# Reading the interface of a thioesterase minibinder

The starting design is a 64-residue minibinder that rests two helices and the long loop between them against an acyl-CoA thioesterase from Hymenobacteraceae.

Target sequence: MSVNPHPSAFCLDIAITASDIDDLGHVNNVVYLKWVQEVSSGHWDEIAPPAIKEKYLWVVLRHEIDFLKPVFLGESITGYTWVGDYQGAKFERYVTLYKAGTLEKVASAKTIWCLVDAKSIRPMRIEQELVDLLNQPIL

Starting binder: MEKKSSKELYDEMLRYMKENGVSAPYYEYNGKPIISKPAAEIEDPKLRELAERFLRRVEEEANQ

The predicted pose of the binder on its target:
């Protein structure tokens, strides 16, 4: 049984290590952001052909993240990600993080990614081919 | 007087990393730096400054 929050969501399981835990016994808030990045990068790594990966870079312009519940050592996280609207060079991406095997959401995030040409390092217009790639079903 | 471009700031950041033997592990993909992590999490102060300037410049260019 999956909690899948979106028809096109990519899913990644994430392990927690002792280095993720702060002096208060919780996962440090900055680690949640690391997880958001890992799930997002994992999706791109999975779907993008090598030629596309070599042609483009993605640069984060903004993260908006809600820290909903603490996470402790010995727990694990399942992250889901999918894309939203785009305009110009910018693409919205959503991430939700759950305690693995549960319906317990621990964070949600919206990230604004900027598509950049890998050679010139200049923002590029997002074209339909890339939109289709990012929205393809994970199967 | 023109501001440095996103390319110039990116190249400066790469040179700094190479010359000083520092890296930001969360900023590399396919052997190229990807800025996908808040610059505030970069421990090296000079690298952090360069990353912040790069990100700001990228956003400015994206809005043009």
């Amino acid at each position: 049984m999956s909690v899948n929050p979106h028809p096109s969501a990519f899913c990644l399981d994430i392990a927690i290590t002792a280095s993720d835990i702060d002096d208060l016994g919780h996962v440090n808030n900055v680690v949640y952001l690391k997880w958001v990045q890992e799930v997002s990068s994992g999706h791109w790594d999975e779907i993008a052909p090598p030629a596309i990966k070599e042609k483009y870079l993605w640069v984060v312009l903004r993260h908006e993240i809600d820290f909903l519940k603490p996470v402790f050592l010995g727990e694990s996280i399942t992250g889901y990600t999918w894309v939203g609207d785009y305009q110009g060079a910018k693409f919205e991406r959503y991430v939700t993080l759950y305690k693995a095997g549960t319906l317990e959401k621990v964070a949600s995030a919206k990230t604004i990614w900027c598509l950049v040409d890998a050679k010139s390092i200049r923002p590029m217009r997002i074209e339909q081919e890339l939109v289709d790639l990012l929205n393809q079903p994970i199967l | 007087m023109e501001k440095k471009s996103s390319k110039e700031l990116y190249d400066e950041m790469l040179r700094y990393m190479k010359e000083n033997g520092v890296s930001a592990p969360y900023y590399e993909y396919n052997g190229k730096p990807i800025i996908s992590k808040p610059a505030a999490e970069i421990e090296d102060p000079k690298l952090r400054e360069l990353a912040e300037r790069f990100l700001r410049r990228v956003e400015e260019e994206a809005n043009q």

Both binder helices meet the target's Ile121, while the loop stretches across target strand residues Leu57 and Val60 to the helix bearing Gln37. All structures and binding effects here are computed, not measured. Each candidate makes replacements in the parent sequence, the best binder so far.

## The helices and their connecting loop

Problem: Binder Tyr10 touches target Leu57 and Ile121, Ser36 hydrogen-bonds to target Gln37 and touches Val60, Phe54 lies against target Val59 and Ile121, and Glu59 meets target Leu61. True or false: Y10T, S36Q, F54L and E59F together would cost predicted binding.

Solution: True, much is lost. No reliable pose emerges. Shrinking two aromatic side chains may undermine the packing around target Ile121, but no replacement is tested alone.

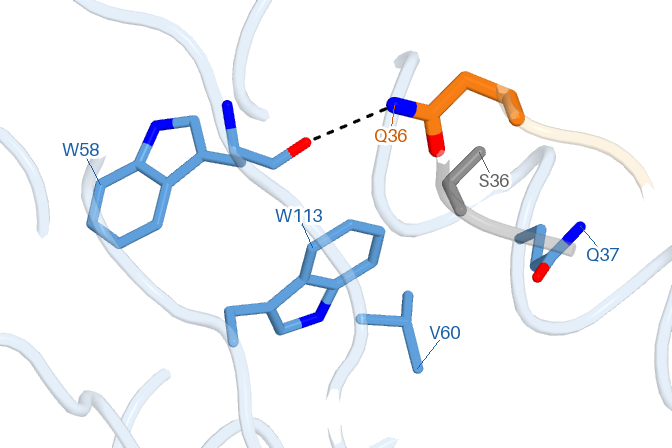
S36Q near target Gln37, Trp58, Val60 and Trp113, with the old side chain gray, the new one orange and target residues blue. The close-ups each come from a single predicted structure, whose polar contacts are dashed; the discussion ignores those that don't recur across predictions.

Problem: Binder Tyr29 rests on target Trp44, and Glu61 on target Pro123. In your opinion, do Y29Q and E61F push predicted affinity up or down?

Solution: Up, and this candidate becomes the parent sequence. Binder Gln29 touches target Leu57 and Trp58 and hydrogen-bonds to the Trp58 backbone, while Phe61 covers target Arg122 and Pro123. The amide's bond, the ring's broader surface, or both may help.

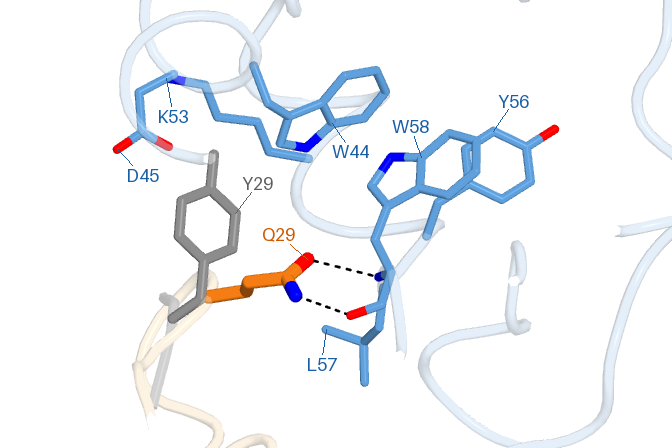
Y29Q among target Trp44, Leu57 and Trp58.

Problem: Binder Pro38 touches target Leu33. Would the P38M candidate be expected to bind less well than the parent sequence?

Solution: No, about as well, and it is not adopted. Methionine also touches target Leu33, apparently trading one nonpolar contact for another.

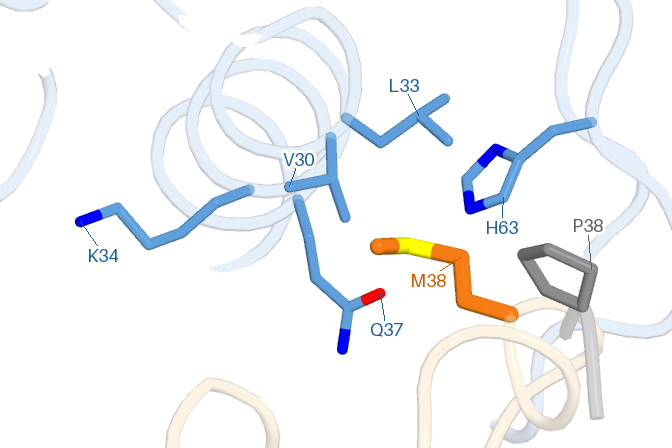
P38M near target Val30, Leu33 and Lys34.

## The hydrophobic patch around target Val59

Problem: Binder Ile34 lies against target Leu57 and Val59, and Phe54 against target Val59 and Ile121. Could you say whether the modelled binder attaches better after I34Q and F54E?

Solution: No, it attaches far less well, and its placement is uncertain. Polar or charged groups probably suit this greasy patch poorly, since they must shed water without gaining partners.

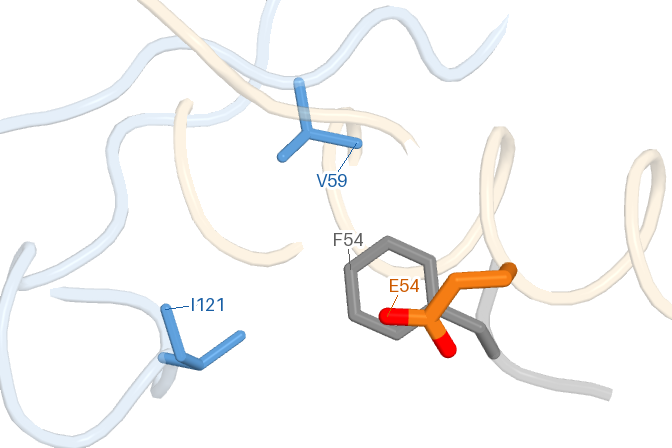
F54E laid onto the earlier pose, beside target Val59 and Ile121.

Problem: Binder Lys37 and Glu59 touch target Leu61, and Glu59 forms a salt bridge with target Lys90. Binder Phe54 meets target Val59 and Ile121, and Phe61 target Arg122 and Pro123. If the binder carried K37E, F54K, E59L and F61N, would predicted binding strengthen?

Solution: No, it would weaken sharply, leaving no trustworthy pose. Losing two rings and a salt bridge could all contribute. Binder Phe54 has now been replaced in three large losses, though never alone.

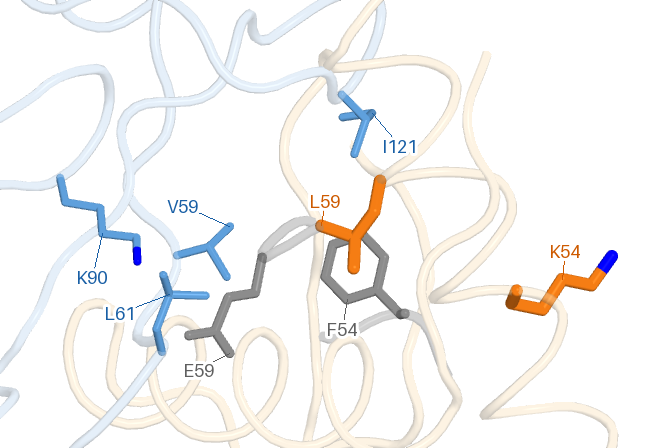
E59L and F54K laid onto the earlier pose, near target Val59, Leu61, Lys90 and Ile121.

## Around target Gln37

Problem: Binder Tyr27 touches target Gln37 and Trp113 and hydrogen-bonds to the Trp58 backbone. Binder Ser36 bonds to target Gln37 and touches Val60, Pro38 meets target Leu33, and Phe61 covers target Arg122 and Pro123. Would a candidate with Y27Q, S36D, P38Y and F61Y be preferred over the parent sequence?

Solution: Yes, it is predicted to bind better, and all four replacements carry forward. Binder Gln27 bonds through its backbone to target Gln37, Asp36 bonds to target Gln37 and His63, and Tyr38 leans on that histidine. Binder Tyr61 keeps the ring's packing and adds a hydrogen bond to target Arg122. The added polar partners plausibly help, though the credit cannot be divided.

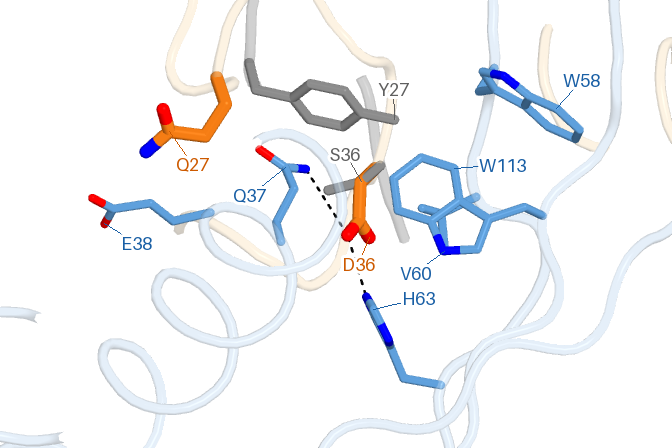
Y27Q and S36D near target Gln37, Trp58, Val60 and His63.

Problem: Binder Tyr10 touches target Ile121, Gln27 and Asp36 bond to target Gln37, Asp36 also engages target Val60 and His63, and Val58 meets target Cys114. True or false: Y10K, Q27S, D36Y and V58I would cost predicted binding.

Solution: True, binding is lost. Binder Lys10 still reaches target Ile121, and Ile58 adds target Val116, Ile121 and Pro123. However, binder Ser27 has no lasting contact, and Tyr36 merely rests on target Gln37. Losing the aspartate's hydrogen bonds may outweigh the extra packing.

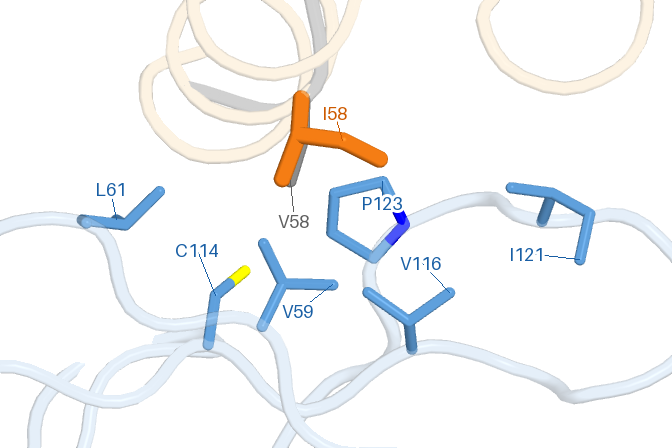
V58I among target Cys114, Val116, Ile121 and Pro123.

Problem: Binder Gln27 touches target Gln37 and bonds to it through its own backbone. Do you think Q27H moves predicted affinity up or down?

Solution: Neither direction, it seems, so the parent sequence stays. Histidine preserves the backbone bond, which may explain the tolerance.

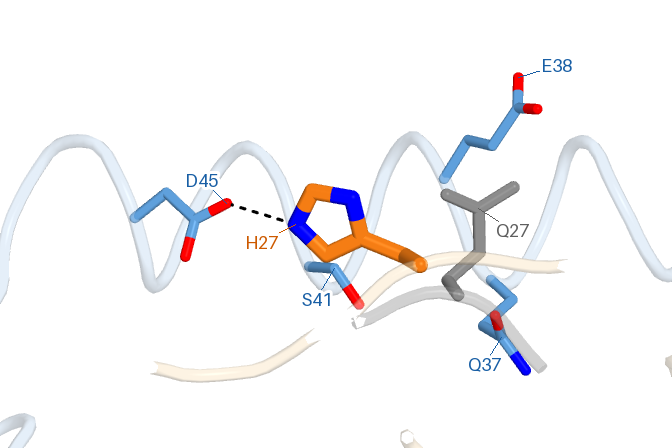
Q27H near target Gln37, Glu38 and Ser41.

## Along target Leu57 and Trp58

Problem: Binder Tyr10 sits on target Ile121, and Lys32 on target Leu57. Would a candidate with Y10F and K32R be expected to bind less well?

Solution: No, about as well, and neither replacement is kept. Both contacts persist, and binder Arg32 adds a hydrogen bond to the target's Ala118 backbone. The tyrosine hydroxyl appears dispensable.

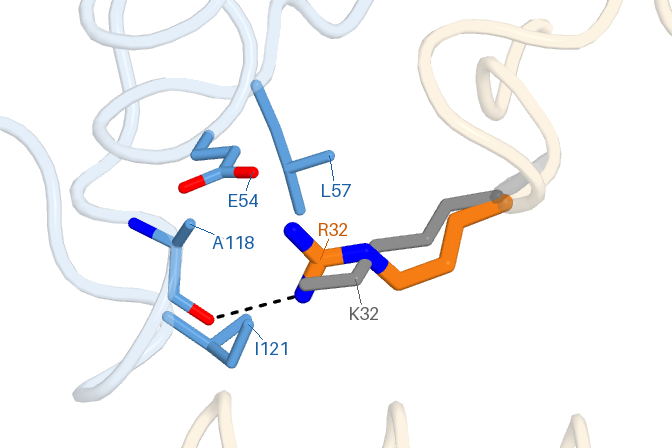
K32R near target Leu57 and Ala118.

Problem: In the current parent sequence, binder Gln29 touches target Trp44. Could you say whether the binder attaches better after Q29Y?

Solution: No, it is predicted to attach about as before, so glutamine stays. The tyrosine touches target Asp45 and Lys53, hydrogen-bonding to the latter. This reversal suggests that glutamine is not essential to the earlier gain, although its surroundings have since changed.

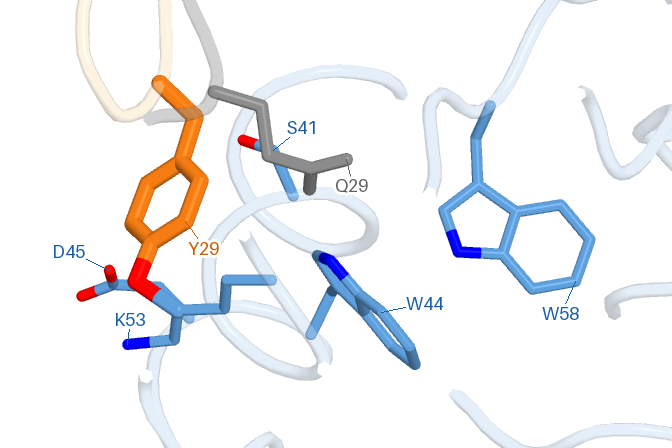
Q29Y near target Trp44, Asp45 and Lys53.

Problem: Binder Ile34 now rests on target Trp113. If the binder carried I34L, would its modelled binding get stronger?

Solution: No, it would stay about the same, and isoleucine remains. Leucine touches target Trp113 and Gln37, so a similarly sized hydrophobic side chain seems to serve equally well.

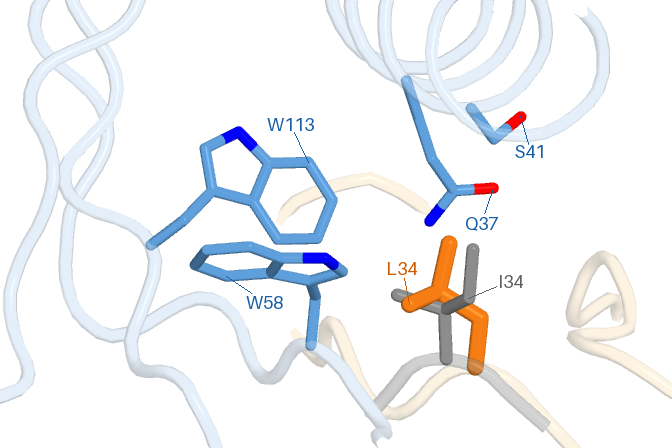
I34L beside target Gln37 and Trp113.

Problem: Binder Asn30 touches target Lys53 and hydrogen-bonds to its backbone. Would the N30L candidate be preferred for engaging the target?

Solution: No, the parent sequence is predicted to bind far better. The candidate has no dependable pose. Leucine's side chain cannot hydrogen-bond, and it may also disfavor a loop shape that asparagine allows.

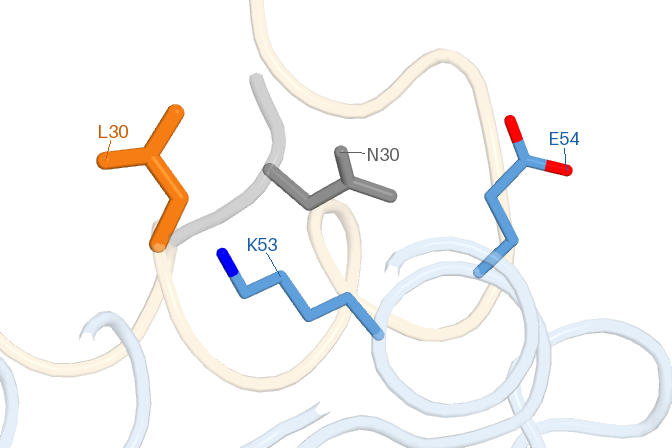
N30L laid onto the earlier pose, beside target Lys53 and Glu54.

## The loop near target Val60 and the flanking helices

Problem: Binder Tyr10 rests on target Ile121, while Ala39 only grazes target Val30, Leu33, Lys34 and Gln37. True or false: Y10V and A39L would cost predicted binding.

Solution: True, and the loss is large. Binder Val10 hardly reaches target Ile121, Leu39 finds no steady partner, and the loop loses contacts with target Val60 and Trp113. Either the smaller helix residue or the bulkier loop residue could have unsettled the fit.

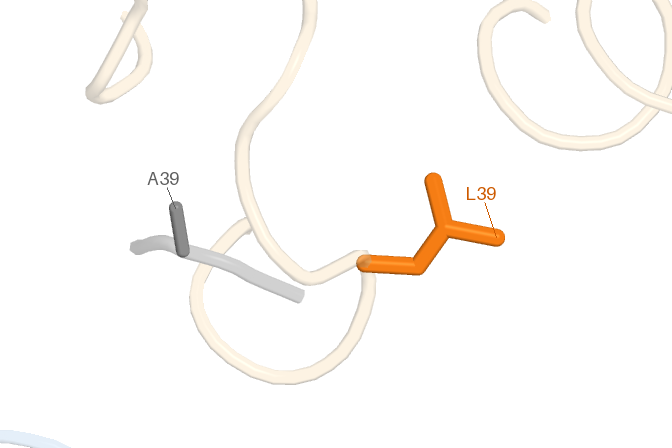
A39L, with the old binder laid onto the new pose and no target residue near enough to draw.

Problem: Binder Gln27 touches and bonds to target Gln37, and Leu55 meets target Val59. Would you expect Q27A and L55H to push affinity up or down?

Solution: Neither, by prediction, and the parent sequence stands. Binder Ala27 makes no lasting contact, and His55 only brushes target Val59, Val60 and Leu61. The old contacts seem expendable, perhaps offset by binder Val58 now reaching target Val59.

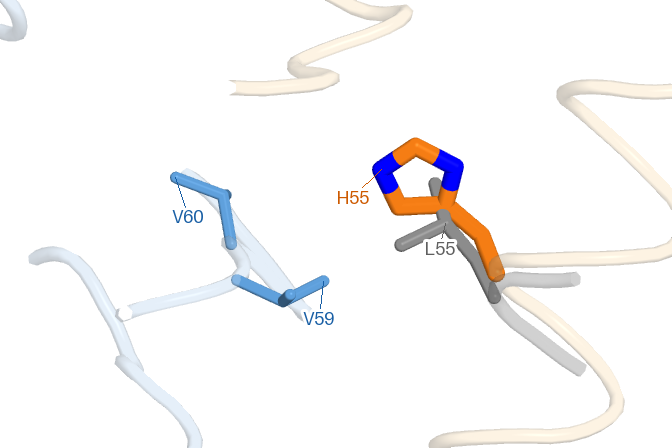
L55H beside target Val59 and Val60.

Problem: Binder Ile35 shares a backbone-to-backbone hydrogen bond with target Val60. Would the I35P candidate bind less well than the parent sequence?

Solution: No, it is predicted to bind better and becomes the parent sequence. Proline loses that bond and makes no steady contact itself. Elsewhere, binder Gln29, Asn30 and Ile34 gain contacts with target Trp58, Glu54 and Leu57 respectively, while some others lapse. The contacts alone do not explain the gain, but proline may stiffen the loop in a favorable shape.

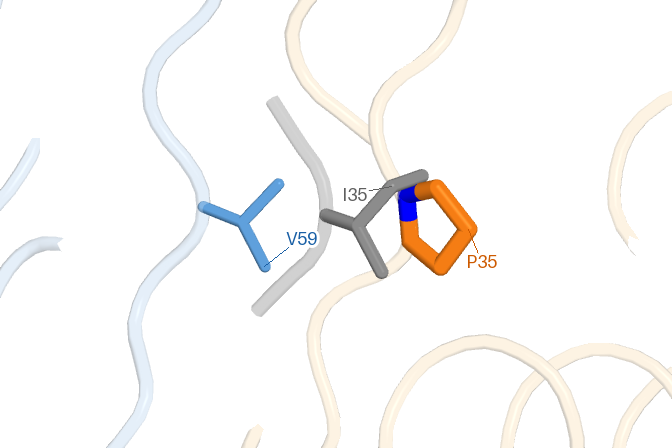
I35P near target Val59.

Problem: Binder Ser6 hydrogen-bonds to the target's Ile121 backbone, Gln27 skims target Gln37, Glu38 and Ser41, Asp36 bonds to target Gln37, and Glu59 touches target Leu61. Could you say whether the modelled binder attaches better after S6I, Q27M, D36G and E59K?

Solution: No, it attaches far less well. Binder Ile6 touches target Ile121 and Pro123, Met27 meets target Gln37 and Trp113, and Lys59 stays on target Leu61, but Gly36 scarcely reaches target Gln37. The new packing probably fails to repay two lost hydrogen bonds, and glycine may loosen the loop.

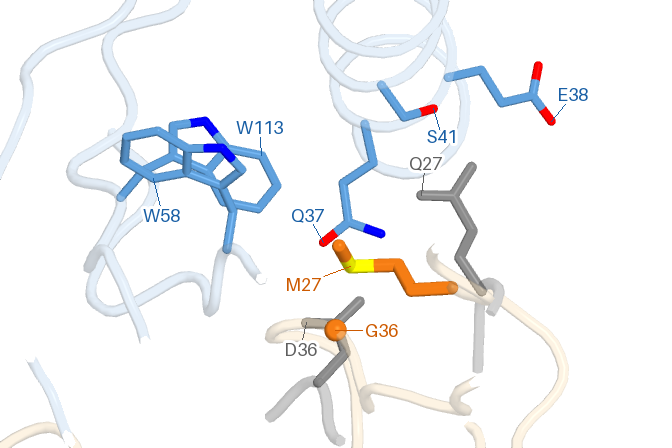
Q27M and D36G near target Gln37, Ser41 and Trp113.

## The whole interface

The best design carries Y27Q, Y29Q, I35P, S36D, P38Y and E61Y. It is predicted to bind far better than the start, with a confidently modelled interface.

Final binder: MEKKSSKELYDEMLRYMKENGVSAPYQEQNGKPIPDKYAAEIEDPKLRELAERFLRRVEEYANQ

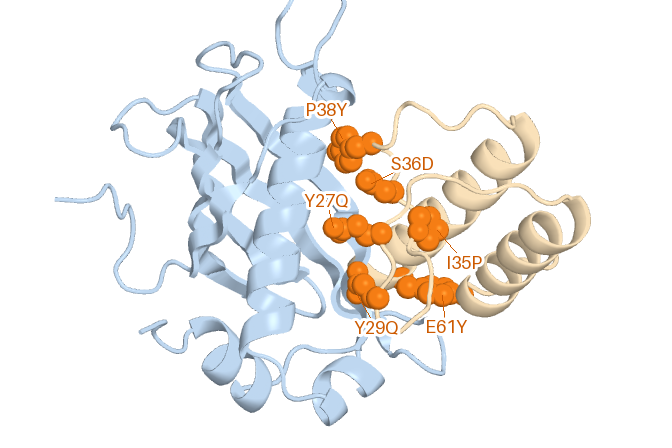
The final complex, with the target pale blue, the binder pale orange and side chains that differ from the start as orange spheres.

On the binder's helices, the predictions favor aromatic rings at positions 10 and 54 against target Ile121, and at 61 against target Arg122 and Pro123. Binder Val58 supplies nonpolar cover for target Val59 and Cys114, while Ser6 and Asn63 hydrogen-bond to the target's Ile121 backbone and Lys90.

In the binder's loop, they favor asparagine at 30, a hydrophobic side chain at 34, proline at 35, aspartate at 36 facing target Gln37, and tyrosine at 38 beside target His63. Positions 27 and 29 are more forgiving. Of these preferences, only those for Asn30 and Pro35 rest on single replacements that changed the outcome.

The predictions argue against leucine at binder position 30 and against combinations that remove the rings at 10 or 54, put polar groups on the target's Val59 patch, or strip position 36 of its hydrogen bonding.